An arginine on the N-terminal strand of the target, the dUTP diphosphatase of Florenciella sp. virus SA2, stood out at the binding site, surrounded by acidic, nonpolar and basic side chains of a 90-residue minibinder. All structures and binding effects described here came from computation, not from measurement.

Target sequence: MAYLVHRETVTTDYTLYLSVQNCSADLQGLYRANSLKHNESIINDHFPDSGFDVFVPKEQMMIPGQVNKVDLFIKCEMVHHVNSENIPNGFCLYPRSSISKTKFRLANNVGIIDSGYRGNLGAMFDVVYSSDEVKCEKHQRLVQICVPTLAPFKVVIVDSDSELSTTRRGSGGFGSTGSGGMNN

Starting binder: GKKLKLKAVYIGFYPGSGKERNNTLELIEFEAPSLEEFKEELKKEVKKYIKDEKDLKKAFKKVDELSENNPLIQITANGNSMQVLLEVEE

A model of the two together, with the target as the first chain:
């Protein structure tokens, strides 16, 4: 009665492990849907996209003349699968090409996220072409996660923050600076 | 009559490792004439990878939540996941 139409298995050299535990329920739903679409495209598309889009979690007024930090409410670990080992890898937070249609510019050009960072991701923006505050909309997609080589990666949404691997530093080191220090 | 075509996208339950992360991504698509038959087939797939009875009962409960109004679920065990999308085609 039920029958198999298609079964295909591929490997990827990288996996992004993503915690959305601190996101609203509707945003968690968006990430689950987008991760599935992203993963399906790795198998089905000849030329899959290099990045995984990140959503602005809540509306925020952005102020010209200063750097505006947007907390993205997600935590991540990029893993490089090499020679039967799973090695934490650094990764990049890039602007999406569509950012050019907005008044926002990524202040540090690229966010470099070290392999041991387990805090919330954040993005730093300048405001251009306005002397007034500009609304950054809830769920706006301004940035994307990529591996440095732009290689494909699968996305796995974990049950909670605790499913991400721990780092060598103590609870106070990266934790106390990770909320503001290892972004970007 | 009207045929229903149902799809599942599957990512990465593998026997023997809740702690072992892996490089594998698998897509599985089924067609079934009804949601009930789709759920039965999906439960067979889940049983291949989840052996602990408590985890299996939780997973089956997740499968039973599939509907046209709740078409996307995630089943997790030991840090790995299976994403399932129900698509209905005429």
């Amino acid at each position: 009665m039920a029958y198999l139409v298609h079964r295909e298995t591929v490997t990827t050299d990288y996996t992004l492990y993503l915690s959305v535990q601190n996101c609203s329920a509707d945003l968690q739903g968006l990430y689950r849907a987008n991760s599935l679409k992203h993963n399906e495209s790795i198998i089905n598309d000849h030329f899959p996209d290099s990045g995984f889009d990140v959503f602005v979690p809540k509306e925020q007024m952005m102020i010209p003349g200063q750097v505006n930090k947007v907390d993205l409410f997600i935590k991540c670990e990029m893993v490089h699968h090499v020679n039967s080992e799973n090695i934490p890898n650094g990764f990049c937070l890039y602007p999406r090409s569509s950012i050019s249609k907005t008044k926002f510019r990524l202040a540090n050009n690229v966010g470099i996220i070290d392999s041991g960072y387990r805090g919330n991701l954040g993005a730093m923006f300048d405001v251009v072409y306005s002397s007034d505050e500009v609304k950054c909309e809830k769920h706006q997609r301004l940035v994307q996660i990529c591996v440095p080589t732009l290689a494909p990666f699968k996305v796995v949404i974990v049950d909670s923050d605790s499913e991400l691997s721990t780092t060598r530093r103590g609870s106070g080191g990266f934790g106390s600076t990770g909320s503001g220090g290892m972004n970007n | 009559g009207k045929k229903l075509k149902l799809k599942a996208v599957y990512i990465g339950f593998y026997p023997g490792s809740g702690k072992e992360r892996n490089n594998t991504l698998e897509l599985i698509e089924f067609e079934a004439p009804s949601l009930e038959e789709f759920k039965e087939e999906l439960k067979k797939e889940v049983k291949k990878y989840i052996k602990d009875e408590k985890d299996l009962k939780k997973a089956f409960k997740k499968v039973d939540e599939l509907s046209e109004n709740n078409p996307l679920i995630q089943i997790t065990a030991n840090g790995n996941s299976m994403q399932v999308l129900l698509e209905v085609e005429e």

The binder's second strand paired with the target strand carrying that arginine, Arg7, and its third and fourth strands met a target helix. Each design was made from the best sequence so far, called the parent sequence.

## Design 1: N23M+T24N+I28W+A32W

In and just before the binder's second strand, Asn23 contacted target Thr11, Thr12 and His81, while Thr24, Ile28 and Ala32 met target Lys154, Arg7 and Ala2, respectively. The mutations were predicted to reduce affinity relative to the parent sequence. Met23 lost target Thr11, and Asn24 lost the hydrogen bond to Lys154. The binder shifted, perhaps to accommodate the added bulk, and its Arg21 lost a salt bridge to target Glu77.

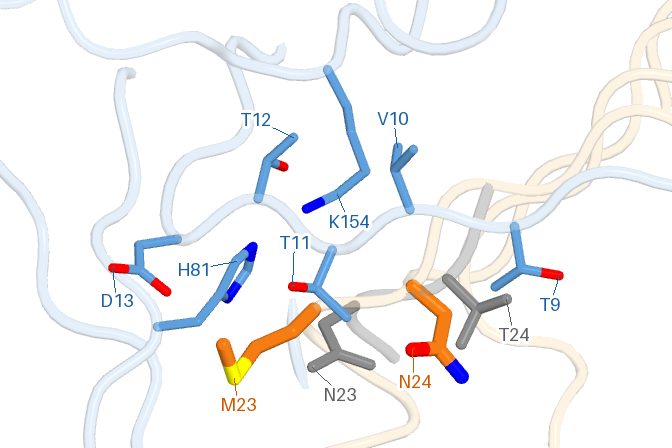
N23M and T24N near target Thr11, His81 and Lys154, with old side chains gray, new ones orange and target residues blue. The close-ups each come from a single predicted structure, whose polar contacts are dashed; the description keeps to bonds found in a majority of the models.

## Design 2: E26N

Glu26, in the binder's second strand, formed a salt bridge with target Arg7 and a hydrogen bond with Thr9. The mutation was modelled as neutral for binding and was not kept. Asn26 retained the bond to Thr9, and binder Tyr10 gained one to Arg7, which may have offset the lost salt bridge.

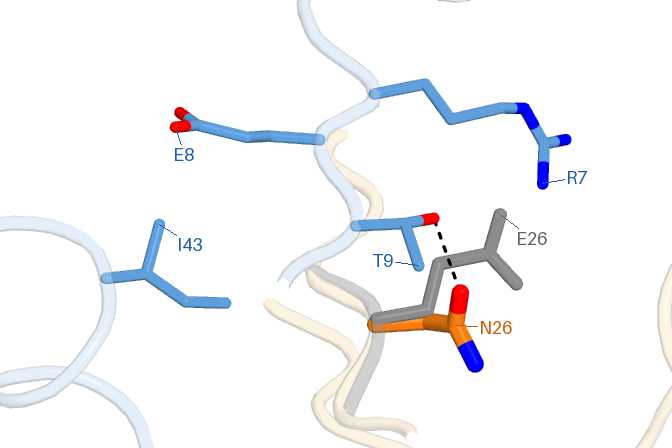
E26N beside target Arg7 and Thr9.

## Design 3: E26N+L27A+E37R+G79H

Next to binder Glu26, Leu27 lay against target His6 and Ile43, whereas helical Glu37 and loop residue Gly79 only grazed the target. This design was expected to bind worse than the parent sequence. Ala27 kept its backbone pairing but lost His6, and Arg37 reached target Ala2. With E26N neutral alone, the smaller nonpolar surface at position 27 was a plausible cause, though it was not tested separately.

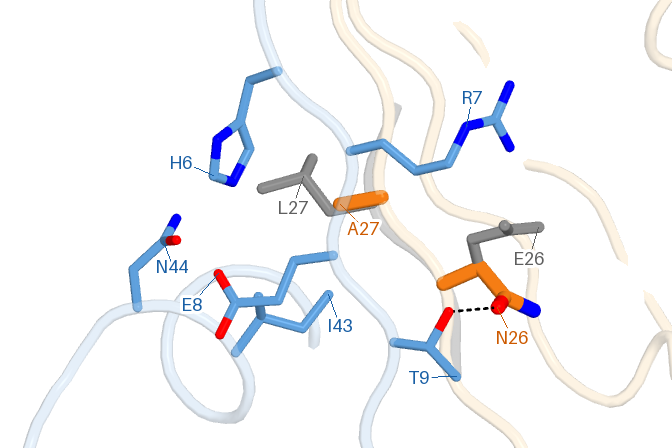
L27A and E26N near target His6, Arg7, Thr9 and Ile43.

## Design 4: Q83M

Gln83, in the binder's fourth strand, touched target Leu36 and hydrogen-bonded to Ser35, Asn39 and the Arg32 backbone. Q83M was predicted to enhance affinity and entered the parent sequence. Met83 gave up those bonds and nestled against target Arg32, Leu36 and Ile157. A flexible nonpolar side chain probably suited this patch better, since an amide's hydrogen bonds must first repay the cost of shedding water.

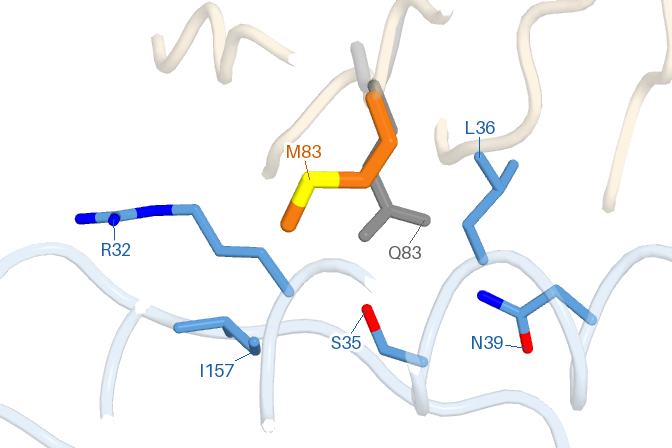
Q83M among target Arg32, Ser35, Leu36, Asn39 and Ile157.

## Design 5: R21Q+E29R+E31Q+L85F

Binder loop residue Arg21 engaged target Glu77, Tyr17, Asn86 and Glu163. In the binder's sheet, Glu29 and Glu31 paired with the target strand, and Leu85 touched target Leu36. The combination was a computed downgrade to binding. Gln21 only brushed the target, while the backbone pairing survived. Losing the Glu77 salt bridge likely contributed, although Gln31 also lost target Val5 and binder Met83 lost target Ile157.

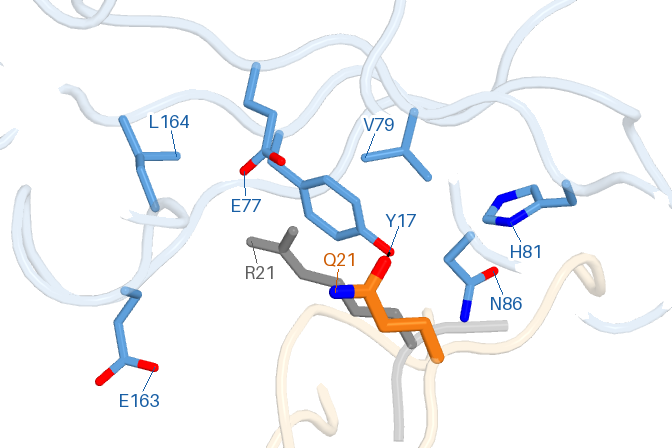
R21Q near target Tyr17, Glu77, Asn86 and Glu163.

## Design 6: G18L+I28S+E37D+L42V

Binder loop residue Gly18 and helical Leu42 had no stable target contacts, Ile28 leaned on target Arg7, and Glu37 bonded to the backbone of target Met1. The design bound better than the parent sequence in the prediction, and all four mutations were carried forward.

Leu18 reached target Val79, Pro88 and Ser165 and made a backbone hydrogen bond to Asn86. Ser28 hydrogen-bonded to Arg7, Asp37 held Met1, and Val42 made no steady contact. Binder Tyr14 also settled against target Tyr17 and Val156. The loop's new nonpolar contacts offered a likely explanation, but no mutation could be credited individually.

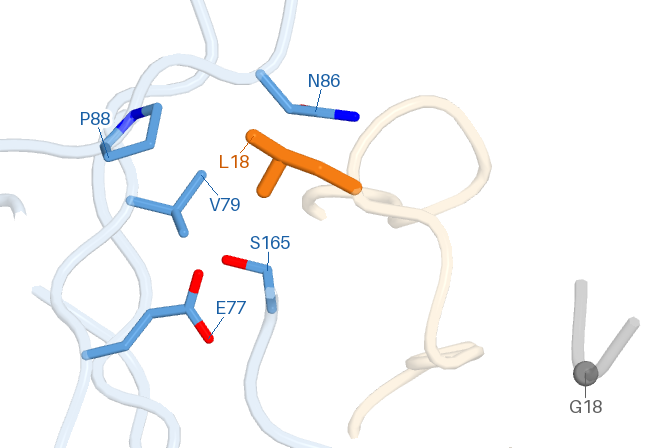
G18L near target Val79, Asn86, Pro88 and Ser165, with the old binder superimposed on the new pose.

## Design 7: E20M+F30I+E31F+E41R

In the binder's second strand, Phe30 contacted target Tyr3 and Leu4, and Glu31 met Tyr3 and Val5. Loop residue Glu20 skimmed target Asn86, and helical Glu41 touched target Ala2. The mutations were predicted to reduce affinity greatly. Met20 had no stable partner and the other three kept their contacts, so local changes did not explain the size of the drop. Farther away, binder Tyr14 lost target Asp159 and Glu163.

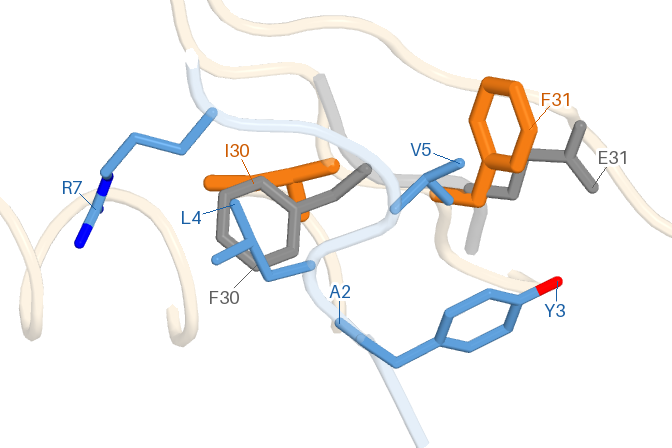
E31F and F30I beside target Tyr3, Leu4 and Val5.

## Design 8: I11L+T24S+L27E+T76P

Binder loop residue Ile11 touched target Val156 and, like Thr24, made a backbone hydrogen bond to target Lys154. Leu27 rested on target Ile43, and third-strand Thr76 bonded to target Asp159. The set was modelled as a severe downgrade to binding. The binder could not be placed reliably, leaving its new contacts unknown. A charge beside nonpolar Ile43, or a proline interrupting a strand, could have been responsible.

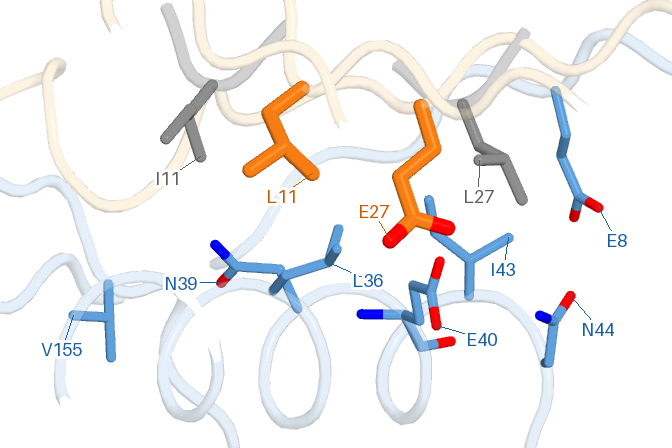
I11L and L27E, overlaid on the earlier pose, near target Asn39, Glu40 and Ile43.

## Design 9: L18P+E26R+S28N+E31I

Binder Leu18 covered target Val79 and Pro88, Glu26 and Ser28 engaged target Arg7, and Glu31 met target Tyr3 and Val5. Against the parent sequence, the design was expected to bind worse. Pro18 kept only the backbone bond to target Asn86, and Arg26 bonded to target Thr9 instead of Arg7. Asn28 and Ile31 retained their partners. Lost nonpolar contact and a positive charge near Arg7 were both plausible causes.

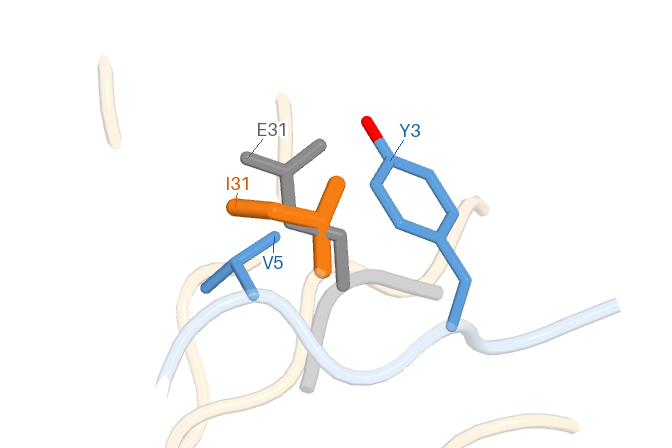
E31I beside target Tyr3 and Val5.

## Design 10: S28D+F30R+A32G+E45L

Binder Ser28 and helical Glu45 held target Arg7 by a hydrogen bond and a salt bridge, while Phe30 and Ala32 covered target Ala2 through Leu4. These mutations were predicted to reduce affinity sharply, and no dependable binding pose emerged. Charge and flexibility at formerly nonpolar strand positions may have undermined the pairing, compounded by removal of the Glu45 charge.

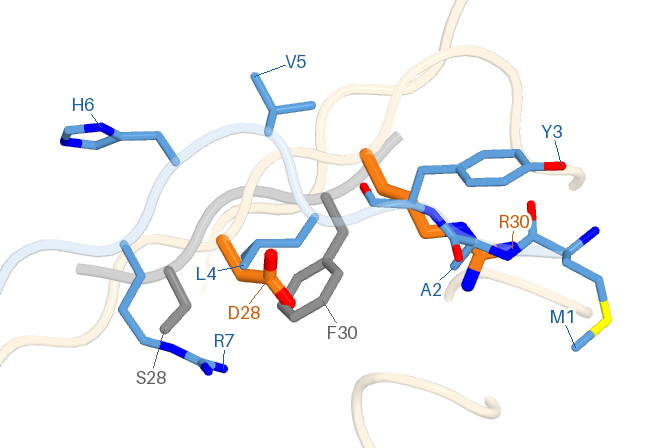
F30R and S28D, overlaid on the earlier pose, near target Tyr3, Leu4 and Arg7.

## Design 11: G16P

Binder loop residue Gly16 had only faint contact with target Glu163 and Ser165. G16P amounted to a predicted downgrade to binding. Pro16 scarcely reached Ser165, and binder Tyr14 lost its hydrogen bond to the backbone of target Asp159. Proline's rigid ring may have restricted the loop shape that positioned Tyr14.

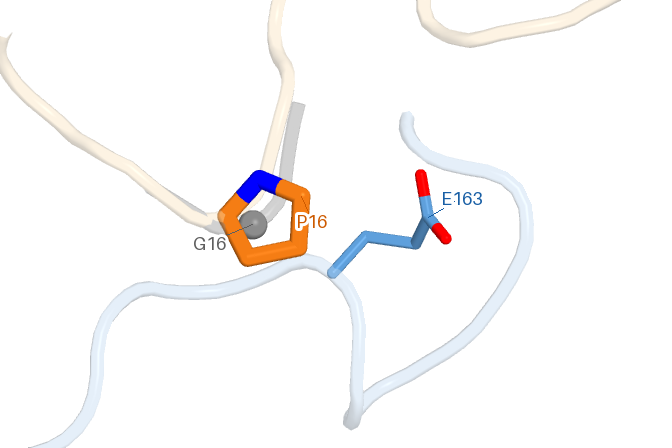
G16P near target Glu163.

## Design 12: L18S+N22S+L25I+D37E

Binder Leu18 lay on target Val79 and Pro88, and Asn22 and Asp37 bonded to target Lys154 and Met1, respectively. Second-strand Leu25 sat among target Val10, Asn39, Ile42, Ile43 and Lys154. The design was computed to bind worse than the parent sequence. Ser22, Ile25 and Glu37 kept the same partners, but Ser18 had none, suggesting that serine was too small and polar for that patch.

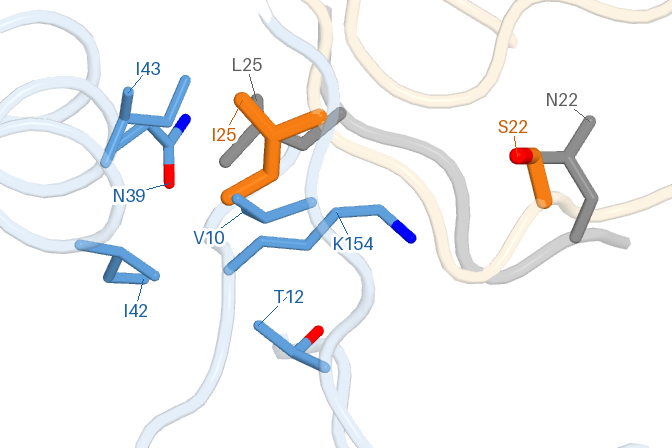
L25I and N22S near target Val10, Ile42, Ile43 and Lys154.

## Design 13: I11T+P15G+S17D+N22S

In the binder's long loop, Ile11 and Asn22 made backbone hydrogen bonds to target Lys154, and Ile11 also touched target Val156. Pro15 grazed target Glu163, and Ser17 had no stable contact. The mutations were predicted to enhance affinity, and all joined the parent sequence. Thr11 and Ser22 kept the Lys154 bonds, Thr11 lost Val156, and Gly15 and Asp17 made no lasting contact. The contacts did not explain the gain, which may have reflected loop conformation.

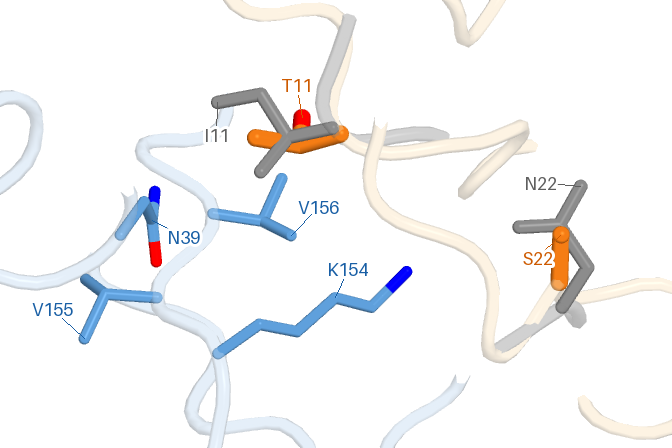
I11T and N22S near target Asn39, Lys154 and Val156.

## Design 14: Y14K

Binder loop residue Tyr14 lay against target Tyr17, Val156, Val158 and Glu163 and hydrogen-bonded to the Asp159 backbone. Y14K was a modelled downgrade to binding. Lys14 held none of these contacts, although binder Phe13 moved onto Tyr17 and Val156. The site apparently favored a broad aromatic ring with a polar tip over a charged chain.

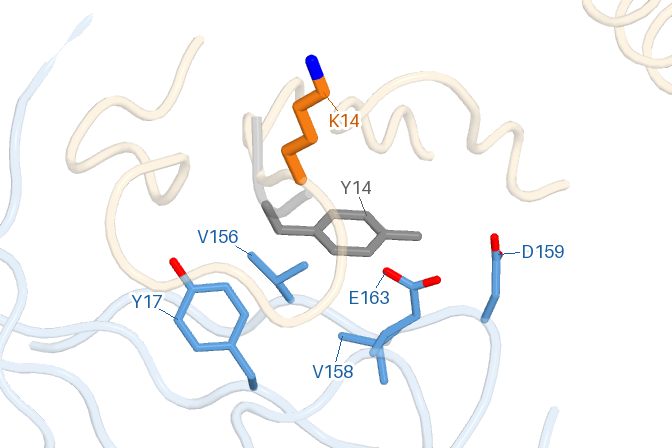
Y14K among target Tyr17, Val156, Val158, Asp159 and Glu163.

## Design 15: L18K

Binder Leu18 now rested against target Val79, Asn86 and Pro88. Versus the parent sequence, L18K was expected to bind worse. Lys18 kept the backbone bond to Asn86 and touched target Ser165 but left Val79 and Pro88, and binder Tyr14 lost its bond to target Asp159. This single mutation pointed to a need for nonpolar reach at position 18, consistent with the glycine, proline and serine variants.

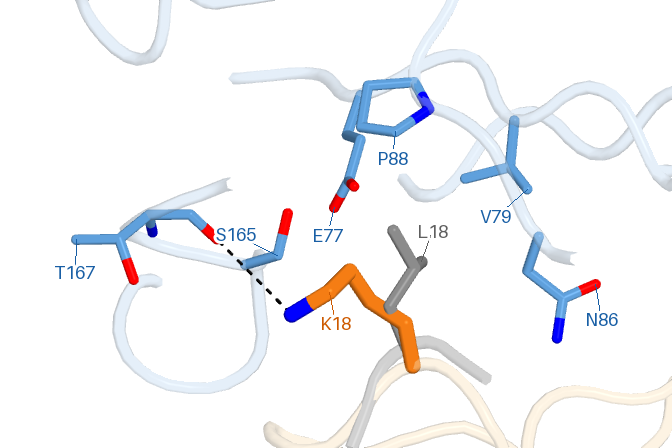
L18K near target Val79, Asn86, Pro88 and Ser165.

## Final design and target preferences

Design 13 was the best overall, with a confidently modelled interface and far better predicted binding than the start. It accumulated Q83M, G18L+I28S+E37D+L42V and I11T+P15G+S17D+N22S.

Final binder: GKKLKLKAVYTGFYGGDLKERSNTLELSEFEAPSLEDFKEEVKKEVKKYIKDEKDLKKAFKKVDELSENNPLIQITANGNSMMVLLEVEE

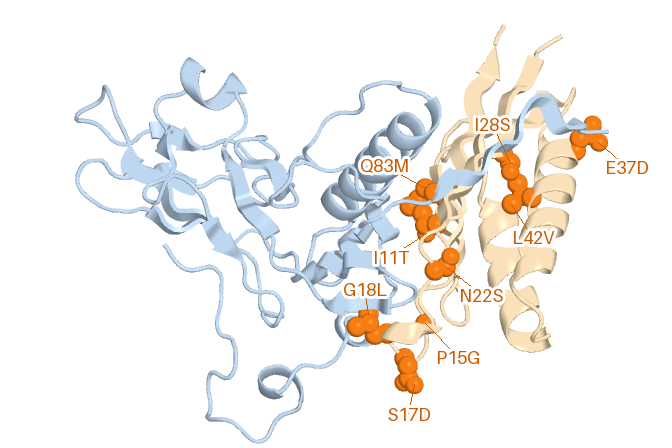
The final complex, with the target pale blue, the binder pale orange and side chains that differ from the start as orange spheres.

The predictions favored a binder strand paired with the target's N-terminal strand, with nonpolar Leu25 and Leu27 against target Ile43 and Phe30 against target Tyr3 and Leu4. Binder Ser28, Glu26 and Glu45 gave target Arg7 polar partners, although the Glu26 charge was dispensable. Single mutations gave the clearest preferences in the binder: an aromatic Tyr14 by target Tyr17 and Val156, an aliphatic Leu18 on target Val79 and Pro88, and a nonpolar Met83 by target Arg32 and Ile157.

The predictions disfavored lysine at binder positions 14 and 18 and proline at 16. Less directly, combined mutations argued against removing binder Arg21 from target Glu77, shrinking or charging Leu27, replacing Phe30, and placing proline in the third strand.